User: How does this nanobody sit on its target, an ATP-grasp domain-containing protein from Corynebacterium?

Target: MNIEGTCPLPVKPGMTVNQATKACYDSELGADTYEEQFEGWVDIETLEPGDPGRKVVCCVEDGKCVTVEMKYMEAPITDTCYGVDLNRRPAETAQESTERIAKELQSQGIRTEINDFLILLPDQLVAIEVNECVAWFDPAHWSLEDFLDTSYLA

Starting nanobody: QVQLQESGGGLVQAGGSLRLTCALSERDDDISLLGWFRQPPGKEREFVASLWVSFGVTHYTDSVKGRFTISRDNAENTLYLQMNSLKTEDTAVYYCAASELAFPKSQSYFDYWGQGTQVTVSS

Predicted starting complex, target first:
Amino acid sequence: MNIEGTCPLPVKPGMTVNQATKACYDSELGADTYEEQFEGWVDIETLEPGDPGRKVVCCVEDGKCVTVEMKYMEAPITDTCYGVDLNRRPAETAQESTERIAKELQSQGIRTEINDFLILLPDQLVAIEVNECVAWFDPAHWSLEDFLDTSYLA
Amino acid sequence: QVQLQESGGGLVQAGGSLRLTCALSERDDDISLLGWFRQPPGKEREFVASLWVSFGVTHYTDSVKGRFTISRDNAENTLYLQMNSLKTEDTAVYYCAASELAFPKSQSYFDYWGQGTQVTVSS
Repeated sequence: MNIEGTCPLPVKPGMTVNQATKACYDSELGADTYEEQFEGWVDIETLEPGDPGRKVVCCVEDGKCVTVEMKYMEAPITDTCYGVDLNRRPAETAQESTERIAKELQSQGIRTEINDFLILLPDQLVAIEVNECVAWFDPAHWSLEDFLDTSYLA
Repeated sequence: QVQLQESGGGLVQAGGSLRLTCALSERDDDISLLGWFRQPPGKEREFVASLWVSFGVTHYTDSVKGRFTISRDNAENTLYLQMNSLKTEDTAVYYCAASELAFPKSQSYFDYWGQGTQVTVSS
């Protein structure tokens, strides 16, 4: 699929856990929920014939999906972001693949920031780890300043 | 479910070295990030170092850059922290941790934790 800032998944940033679970059932997807009092996640497996495996993990705060991560479980990746291929190249380091893809996005006029291995799209609140993950951040929860803060707390 | 077990802590003189080991009980393909944290006496637990599983990219807190090295042995399913040029301020309980999230914004988003190993650096 082609990713363009708006989360294309049945589960979206800002959904409650109940809404996310229902969206999975309405889309005929499985969902496992792991509850913690201040943190949690919803594990969703997308099963599409002929596609590489994708796993969706939601970071939950106060019963809401504040971040939706789509993790790629197999290569090659079939998804694009604004038409840009998200695969690493075999001869590239993580940083080289990151820089190449970020430059391609920038050449299309998309505001793009790089932090070592992360591509940040501040206008969309989207983060990309090449070959691994695309994440959508809920603008109702994350300020732009917090989204861009890559000082590592891990 | 993966379990983490630290070892290699102990008492060492300032300027010395230690190597911490974190054994993971099983391979877990859902883990995106491995890390080391520490809790100094009377202080909150703080980030030390992390390693991205896929590309092996590493990050360090400023106070340990150039002195500490995080590494991984895929065959042994083991994470390491090589600590050189130790200072008394490095005294802490050290924890290994793992996250299924690719973009954890805080340590509270790490799903799996070891029980910790004590490192004491004497002057």

Expert: CDR3 lies against the target's strands, CDR2 reaches target Phe117 and Glu129, and CDR1 meets target Lys55 and Lys71. Numbering is sequential, not an antibody scheme. All structures and outcomes here are computed predictions, not laboratory measurements.

User: In CDR2, binder Ser54 hydrogen-bonds to target Glu132. What does Ser54Trp do?

Expert: It ranks lower, and no reliable pose emerges. Tryptophan probably crowds a spot suited to a small hydroxyl.

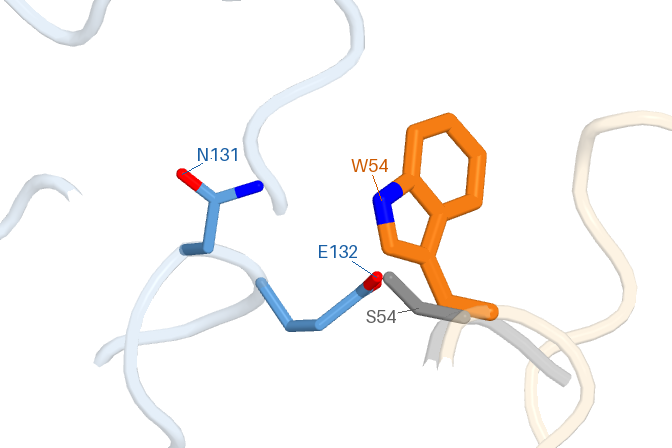
Ser54Trp overlaid on the earlier pose near target Asn131 and Glu132, with the old side chain gray, the new orange and target residues blue. Throughout, dashed lines are the polar contacts of just the one model drawn; the discussion ignores those that don't recur across predictions.

User: CDR3's Phe103 packs against target Glu69, Leu118, Ala127, Glu129, Cys133 and Ala135, and its backbone bonds to Glu69. What about Phe103Val?

Expert: The modelled interaction gets weaker, and the placement becomes uncertain. Valine is likely too short to cover this largely hydrophobic patch.

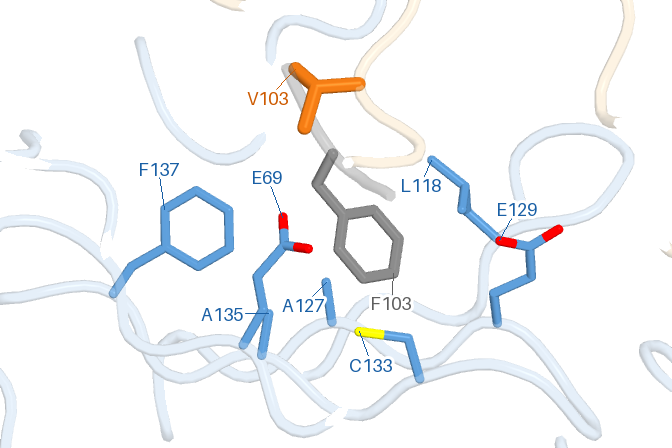
Phe103Val overlaid on the earlier pose near target Leu118, Ala127 and Ala135.

User: Binder His59 hydrogen-bonds to target Asp116, Leu101 rests on target Val57, Cys59 and Glu69, and Ser106 grazes target Leu153. What if His59Asn, Leu101Tyr and Ser106Trp come together?

Expert: They are predicted to weaken binding, leaving no dependable pose. Added bulk in CDR3 may contribute, but no single mutation can be blamed.

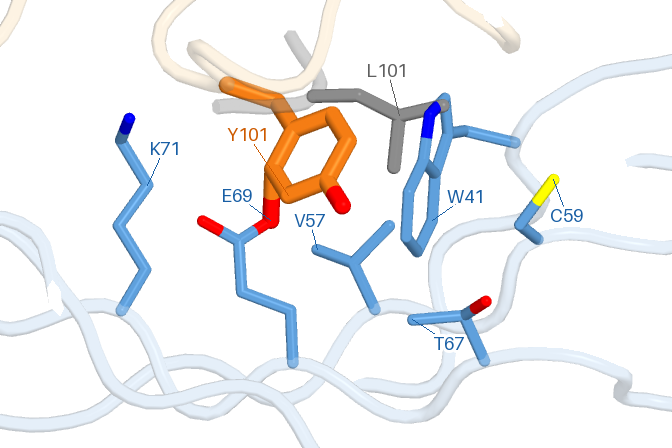
Leu101Tyr near target Val57, Cys59 and Glu69.

User: CDR1's Leu33 has no lasting target contact. How does Leu33Ala fare?

Expert: It is predicted to be harmful, and the pose is unresolved. Contacts don't explain this; the leucine may support the binder's own loops.

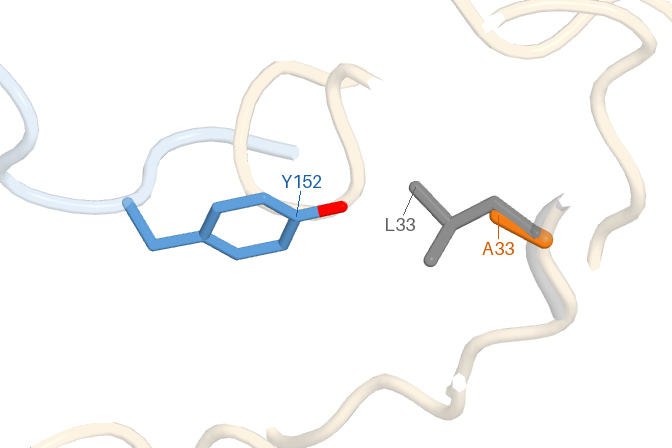
Leu33Ala overlaid on the earlier pose near target Tyr152.

User: And Phe103Met, on the patch around target Leu118?

Expert: This ranks lower, without a convincing pose. Flexible methionine and short valine both fall behind, suggesting that the flat ring matters beyond its hydrophobicity.

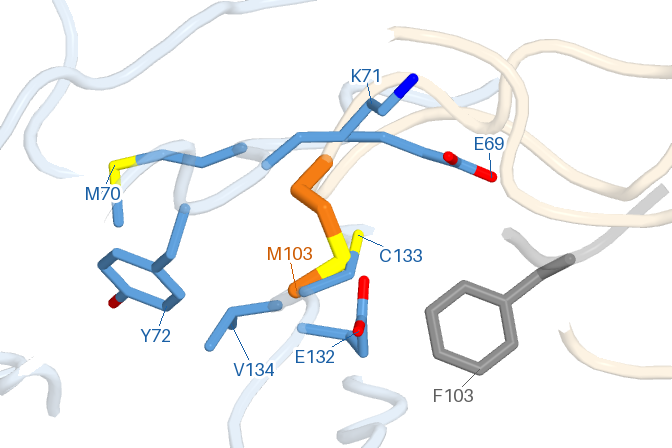
Phe103Met overlaid on the earlier pose near target Glu69 and Cys133.

User: Binder Asp29 brushes target Met73, Ser50 has no regular partner, and Trp52 packs against target Phe117 and Glu129. What about Asp29Ile, Ser50Val and Trp52Leu?

Expert: The set is predicted to be harmless but no improvement, so the start remains the working design. Leu52 keeps tryptophan's partners, Val50 skims target Tyr152, and Ile29 makes no lasting contact. The large ring at 52 seems dispensable here.

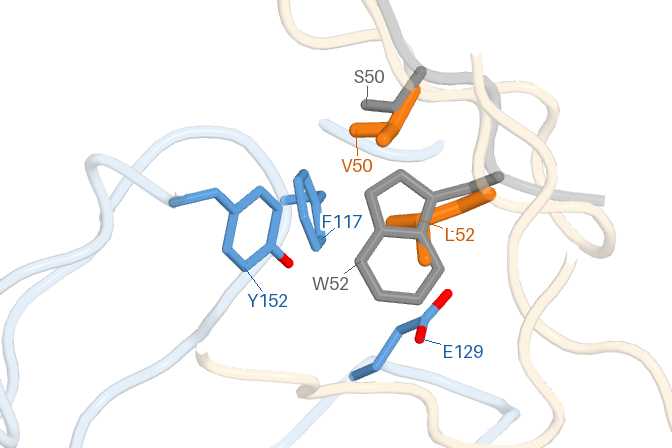
Trp52Leu and Ser50Val near target Phe117, Glu129 and Tyr152.

User: CDR2's Phe55 lies against target Arg88, Ala94, Val130 and Asn131. What does Phe55Thr do?

Expert: It is predicted to be damaging, with no settled pose. A small polar side chain probably cannot span that surface.

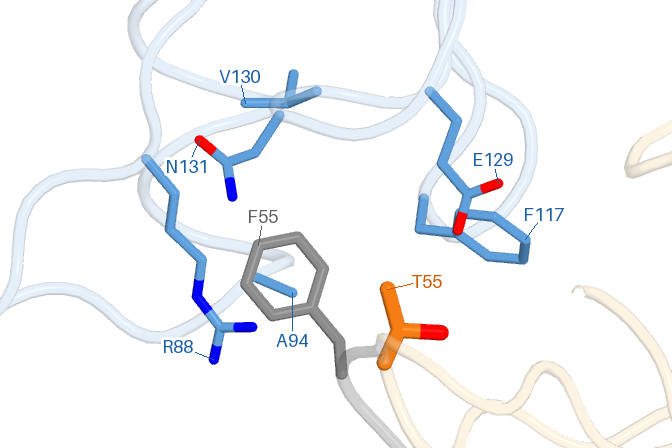
Phe55Thr near target Arg88, Ala94 and Val130.

User: What about Trp52Arg, where the binder meets target Phe117 and Glu129?

Expert: It ranks higher and becomes the working design. Arg52 forms a salt bridge with target Glu129, hydrogen-bonds to Tyr152 and packs against Leu118. Arginine likely preserves packing while pairing with the acid.

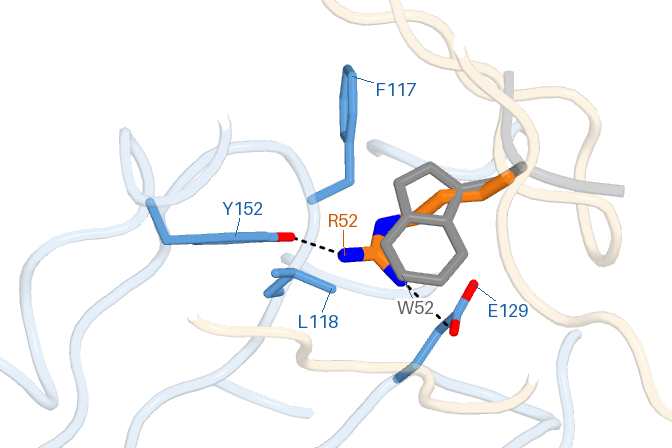
Trp52Arg near target Leu118, Glu129 and Tyr152.

User: CDR3's Tyr109 touches target Cys59 and hydrogen-bonds to Glu61. How does Tyr109His compare?

Expert: The modelled interaction gets stronger, so His109 joins Arg52 in the working design. Its own contacts are unchanged and don't explain the gain. Binder Leu101 and Asp111 now reach target Trp41, so a smaller residue may let the loop settle differently.

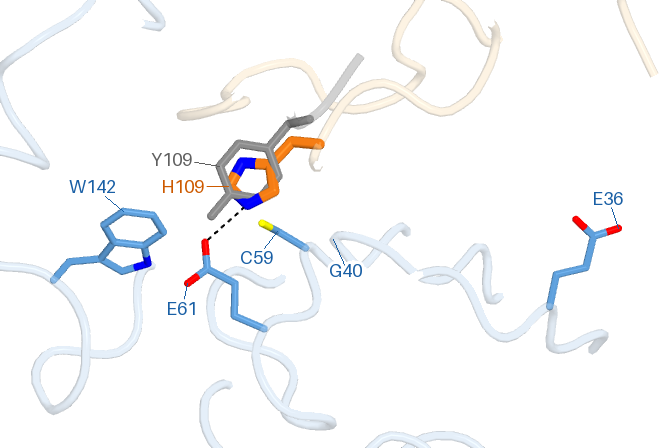
Tyr109His near target Cys59 and Glu61.

User: CDR1's Asp30 has a salt bridge to target Lys55 and a backbone bond to Lys71. What does Asp30Asn do?

Expert: It ranks about the same and is not kept. Asn30 hydrogen-bonds to target Lys55 and retains the backbone bond, so the charge appears optional.

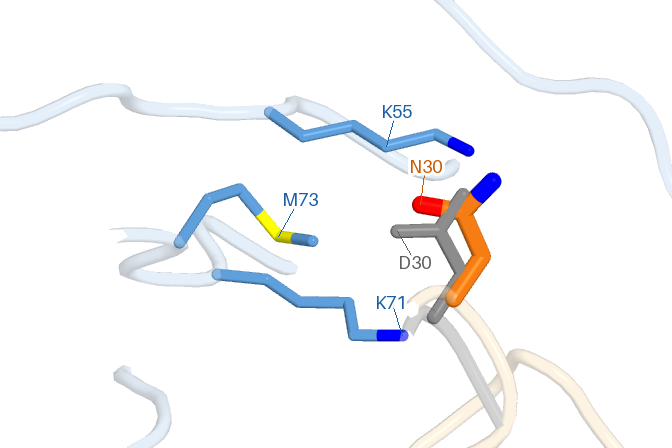
Asp30Asn near target Lys55 and Lys71.

User: Binder Phe103 now also reaches target Ile128 and Phe137. What about Phe103Arg?

Expert: It is predicted to weaken binding greatly, and no credible pose remains. Beyond losing the ring, it probably pushes a charge into hydrophobic surroundings.

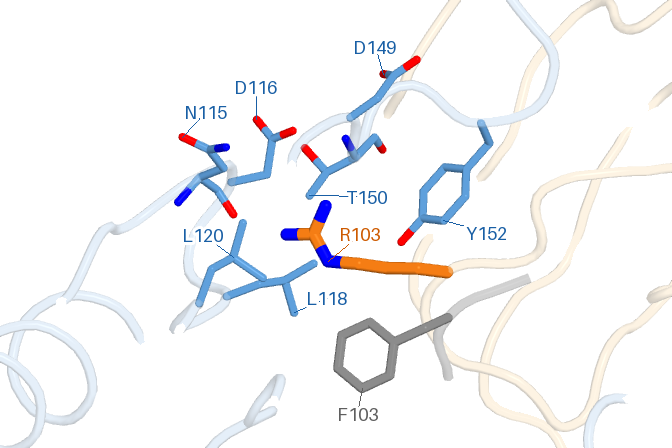
Phe103Arg overlaid on the earlier pose near target Asp116, Leu118 and Tyr152.

User: Binder His109 contacts target Cys59 and Glu61. What happens with His109Gly?

Expert: It is predicted to be tolerated, with no gain, so histidine stays. Gly109 loses those contacts, and binder Arg52 loses its salt bridge, while binder Phe55, His59 and Leu101 gain packing. That may compensate, and neither lost interaction looks essential.

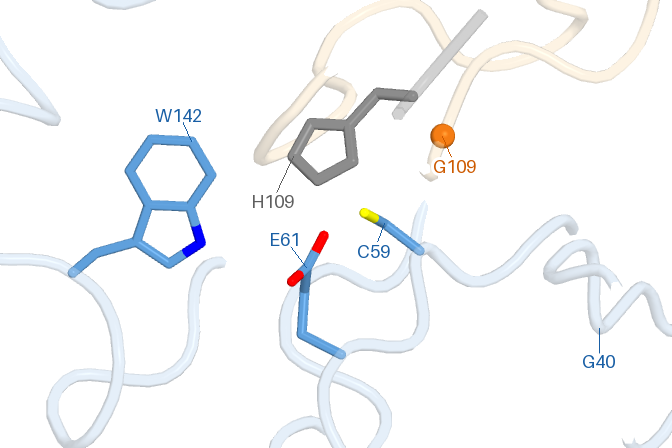
His109Gly near target Cys59 and Glu61.

User: CDR3's Glu100 pairs with target Lys55, bonds through its backbone to Lys71 and sits near Asp43. Binder Arg52 pairs with target Glu129, and His109 bonds to Glu61. What about Arg52Phe, Glu100Tyr and His109Gly?

Expert: The combination ranks far lower. Phe52 still packs and Tyr100 keeps the backbone bond, but both salt bridges vanish, and Gly109 only grazes target Trp41. Glycine alone is tolerated, so the lost charge pairs are plausible causes, though their shares are unknown.

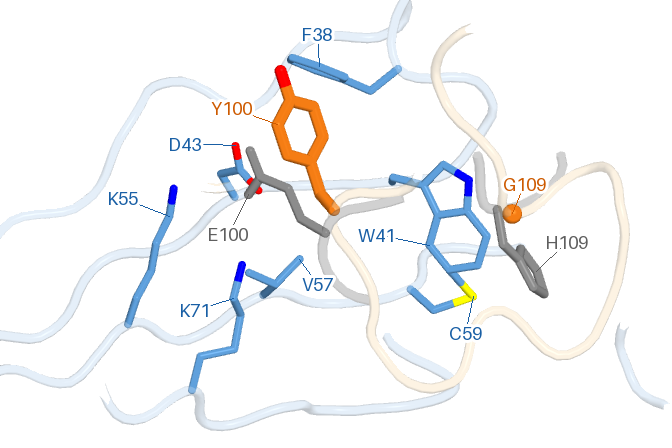
Glu100Tyr and His109Gly near target Trp41, Asp43, Lys55 and Cys59.

User: Binder Phe55 now rests on target Ala94. What if Phe55Asn accompanies Glu100Tyr and His109Gly?

Expert: The modelled interaction gets weaker. Asn55 only skims target Phe117 and Glu129, Tyr100 again lacks the salt bridge, and Gly109 has no lasting contact. Losing the ring at 55 may hurt, as with threonine, but this round doesn't isolate it.

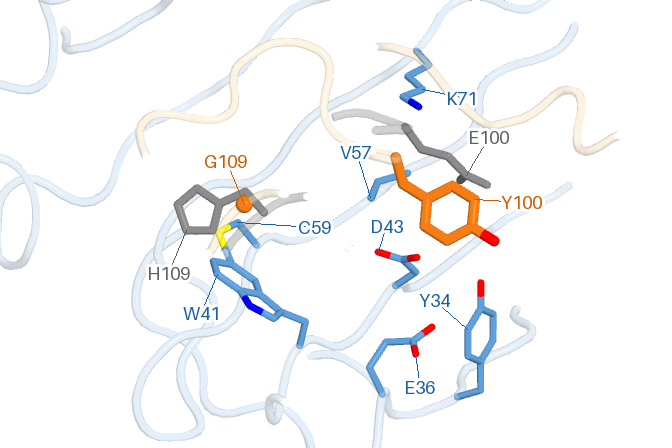
Glu100Tyr and His109Gly near target Trp41, Asp43 and Cys59.

User: Binder Arg52 contacts target Leu118 and Glu129. How does Arg52Pro fare?

Expert: It is predicted to be severely damaging. Pro52 holds no target contact. Since leucine is tolerated here in an earlier combination, proline probably does more than remove a charge, perhaps distorting CDR2.

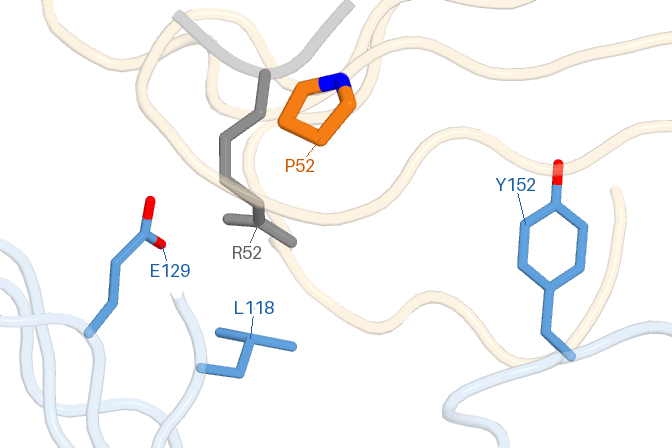
Arg52Pro near target Leu118, Glu129 and Tyr152.

User: And Asp30Gln, beside target Lys55 and Lys71?

Expert: Predicted binding is essentially unchanged, so aspartate stays. Gln30 packs against target Lys55 and keeps the backbone bond to Lys71, again suggesting that a neutral amide suffices.

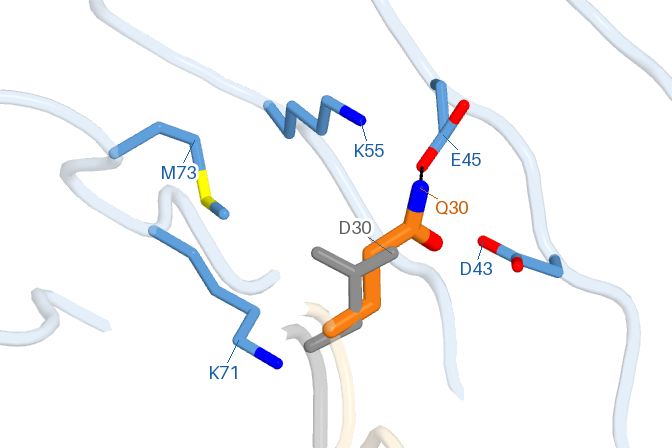
Asp30Gln near target Lys55 and Lys71.

User: In CDR3, Leu101 packs against target Trp41, Val57, Cys59 and Glu69. Binder Ala102 touches target Cys133 and bonds through its backbone to Glu69, while Ser108 brushes target Trp41. What about Leu101Ala, Ala102Arg and Ser108Arg?

Expert: Together they are predicted to strengthen binding and enter the working design. Arg102 keeps alanine's contacts and adds salt bridges to target Glu129 and Glu132. Arg108 lies against target Glu61, while Ala101 makes only light contact. Positive charge likely suits this acidic surface, but no mutation earns the credit alone.

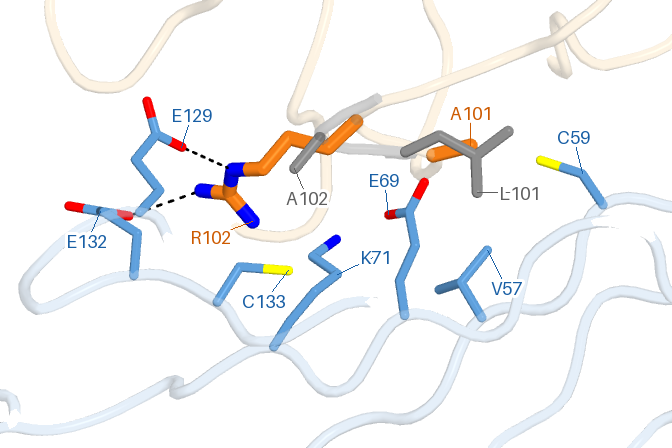
Ala102Arg and Leu101Ala near target Val57, Glu69, Glu129 and Glu132.

User: Which design comes out best, and what does this target want?

Expert: The best carries Trp52Arg, Leu101Ala, Ala102Arg, Ser108Arg and Tyr109His. It ranks far higher than the start, with a confidently predicted interface.

Final nanobody: QVQLQESGGGLVQAGGSLRLTCALSERDDDISLLGWFRQPPGKEREFVASLRVSFGVTHYTDSVKGRFTISRDNAENTLYLQMNSLKTEDTAVYYCAASEARFPKSQRHFDYWGQGTQVTVSS

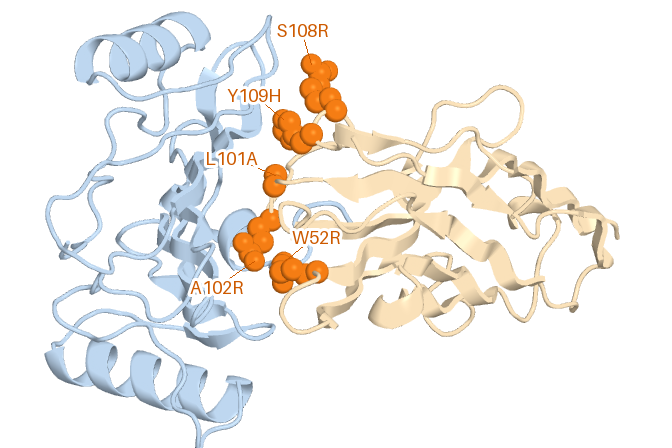
The final complex, with the target pale blue, the binder pale orange and side chains that differ from the start as orange spheres.

The predictions favor phenylalanine at binder position 103, against target Leu118, Ala135 and Phe137, with the backbone at 102 and 103 bonded to target Glu69. In CDR2 they favor a ring at 55 and a small hydroxyl at 54.

They also favor arginine near target Glu129 and Glu132. It helps by itself at binder position 52, although in the final model Arg102 makes those salt bridges and Arg52 has no steady contact. Binder Glu100 seems worth keeping opposite target Lys55, though it is never changed alone. Binder position 30 accepts neutral amides, and 109 prefers histidine to tyrosine while tolerating glycine.

On the binder, the predictions argue against proline at 52, tryptophan at 54, small polar residues at 55, trimming Leu33, and swapping Phe103 for valine, methionine or, above all, arginine.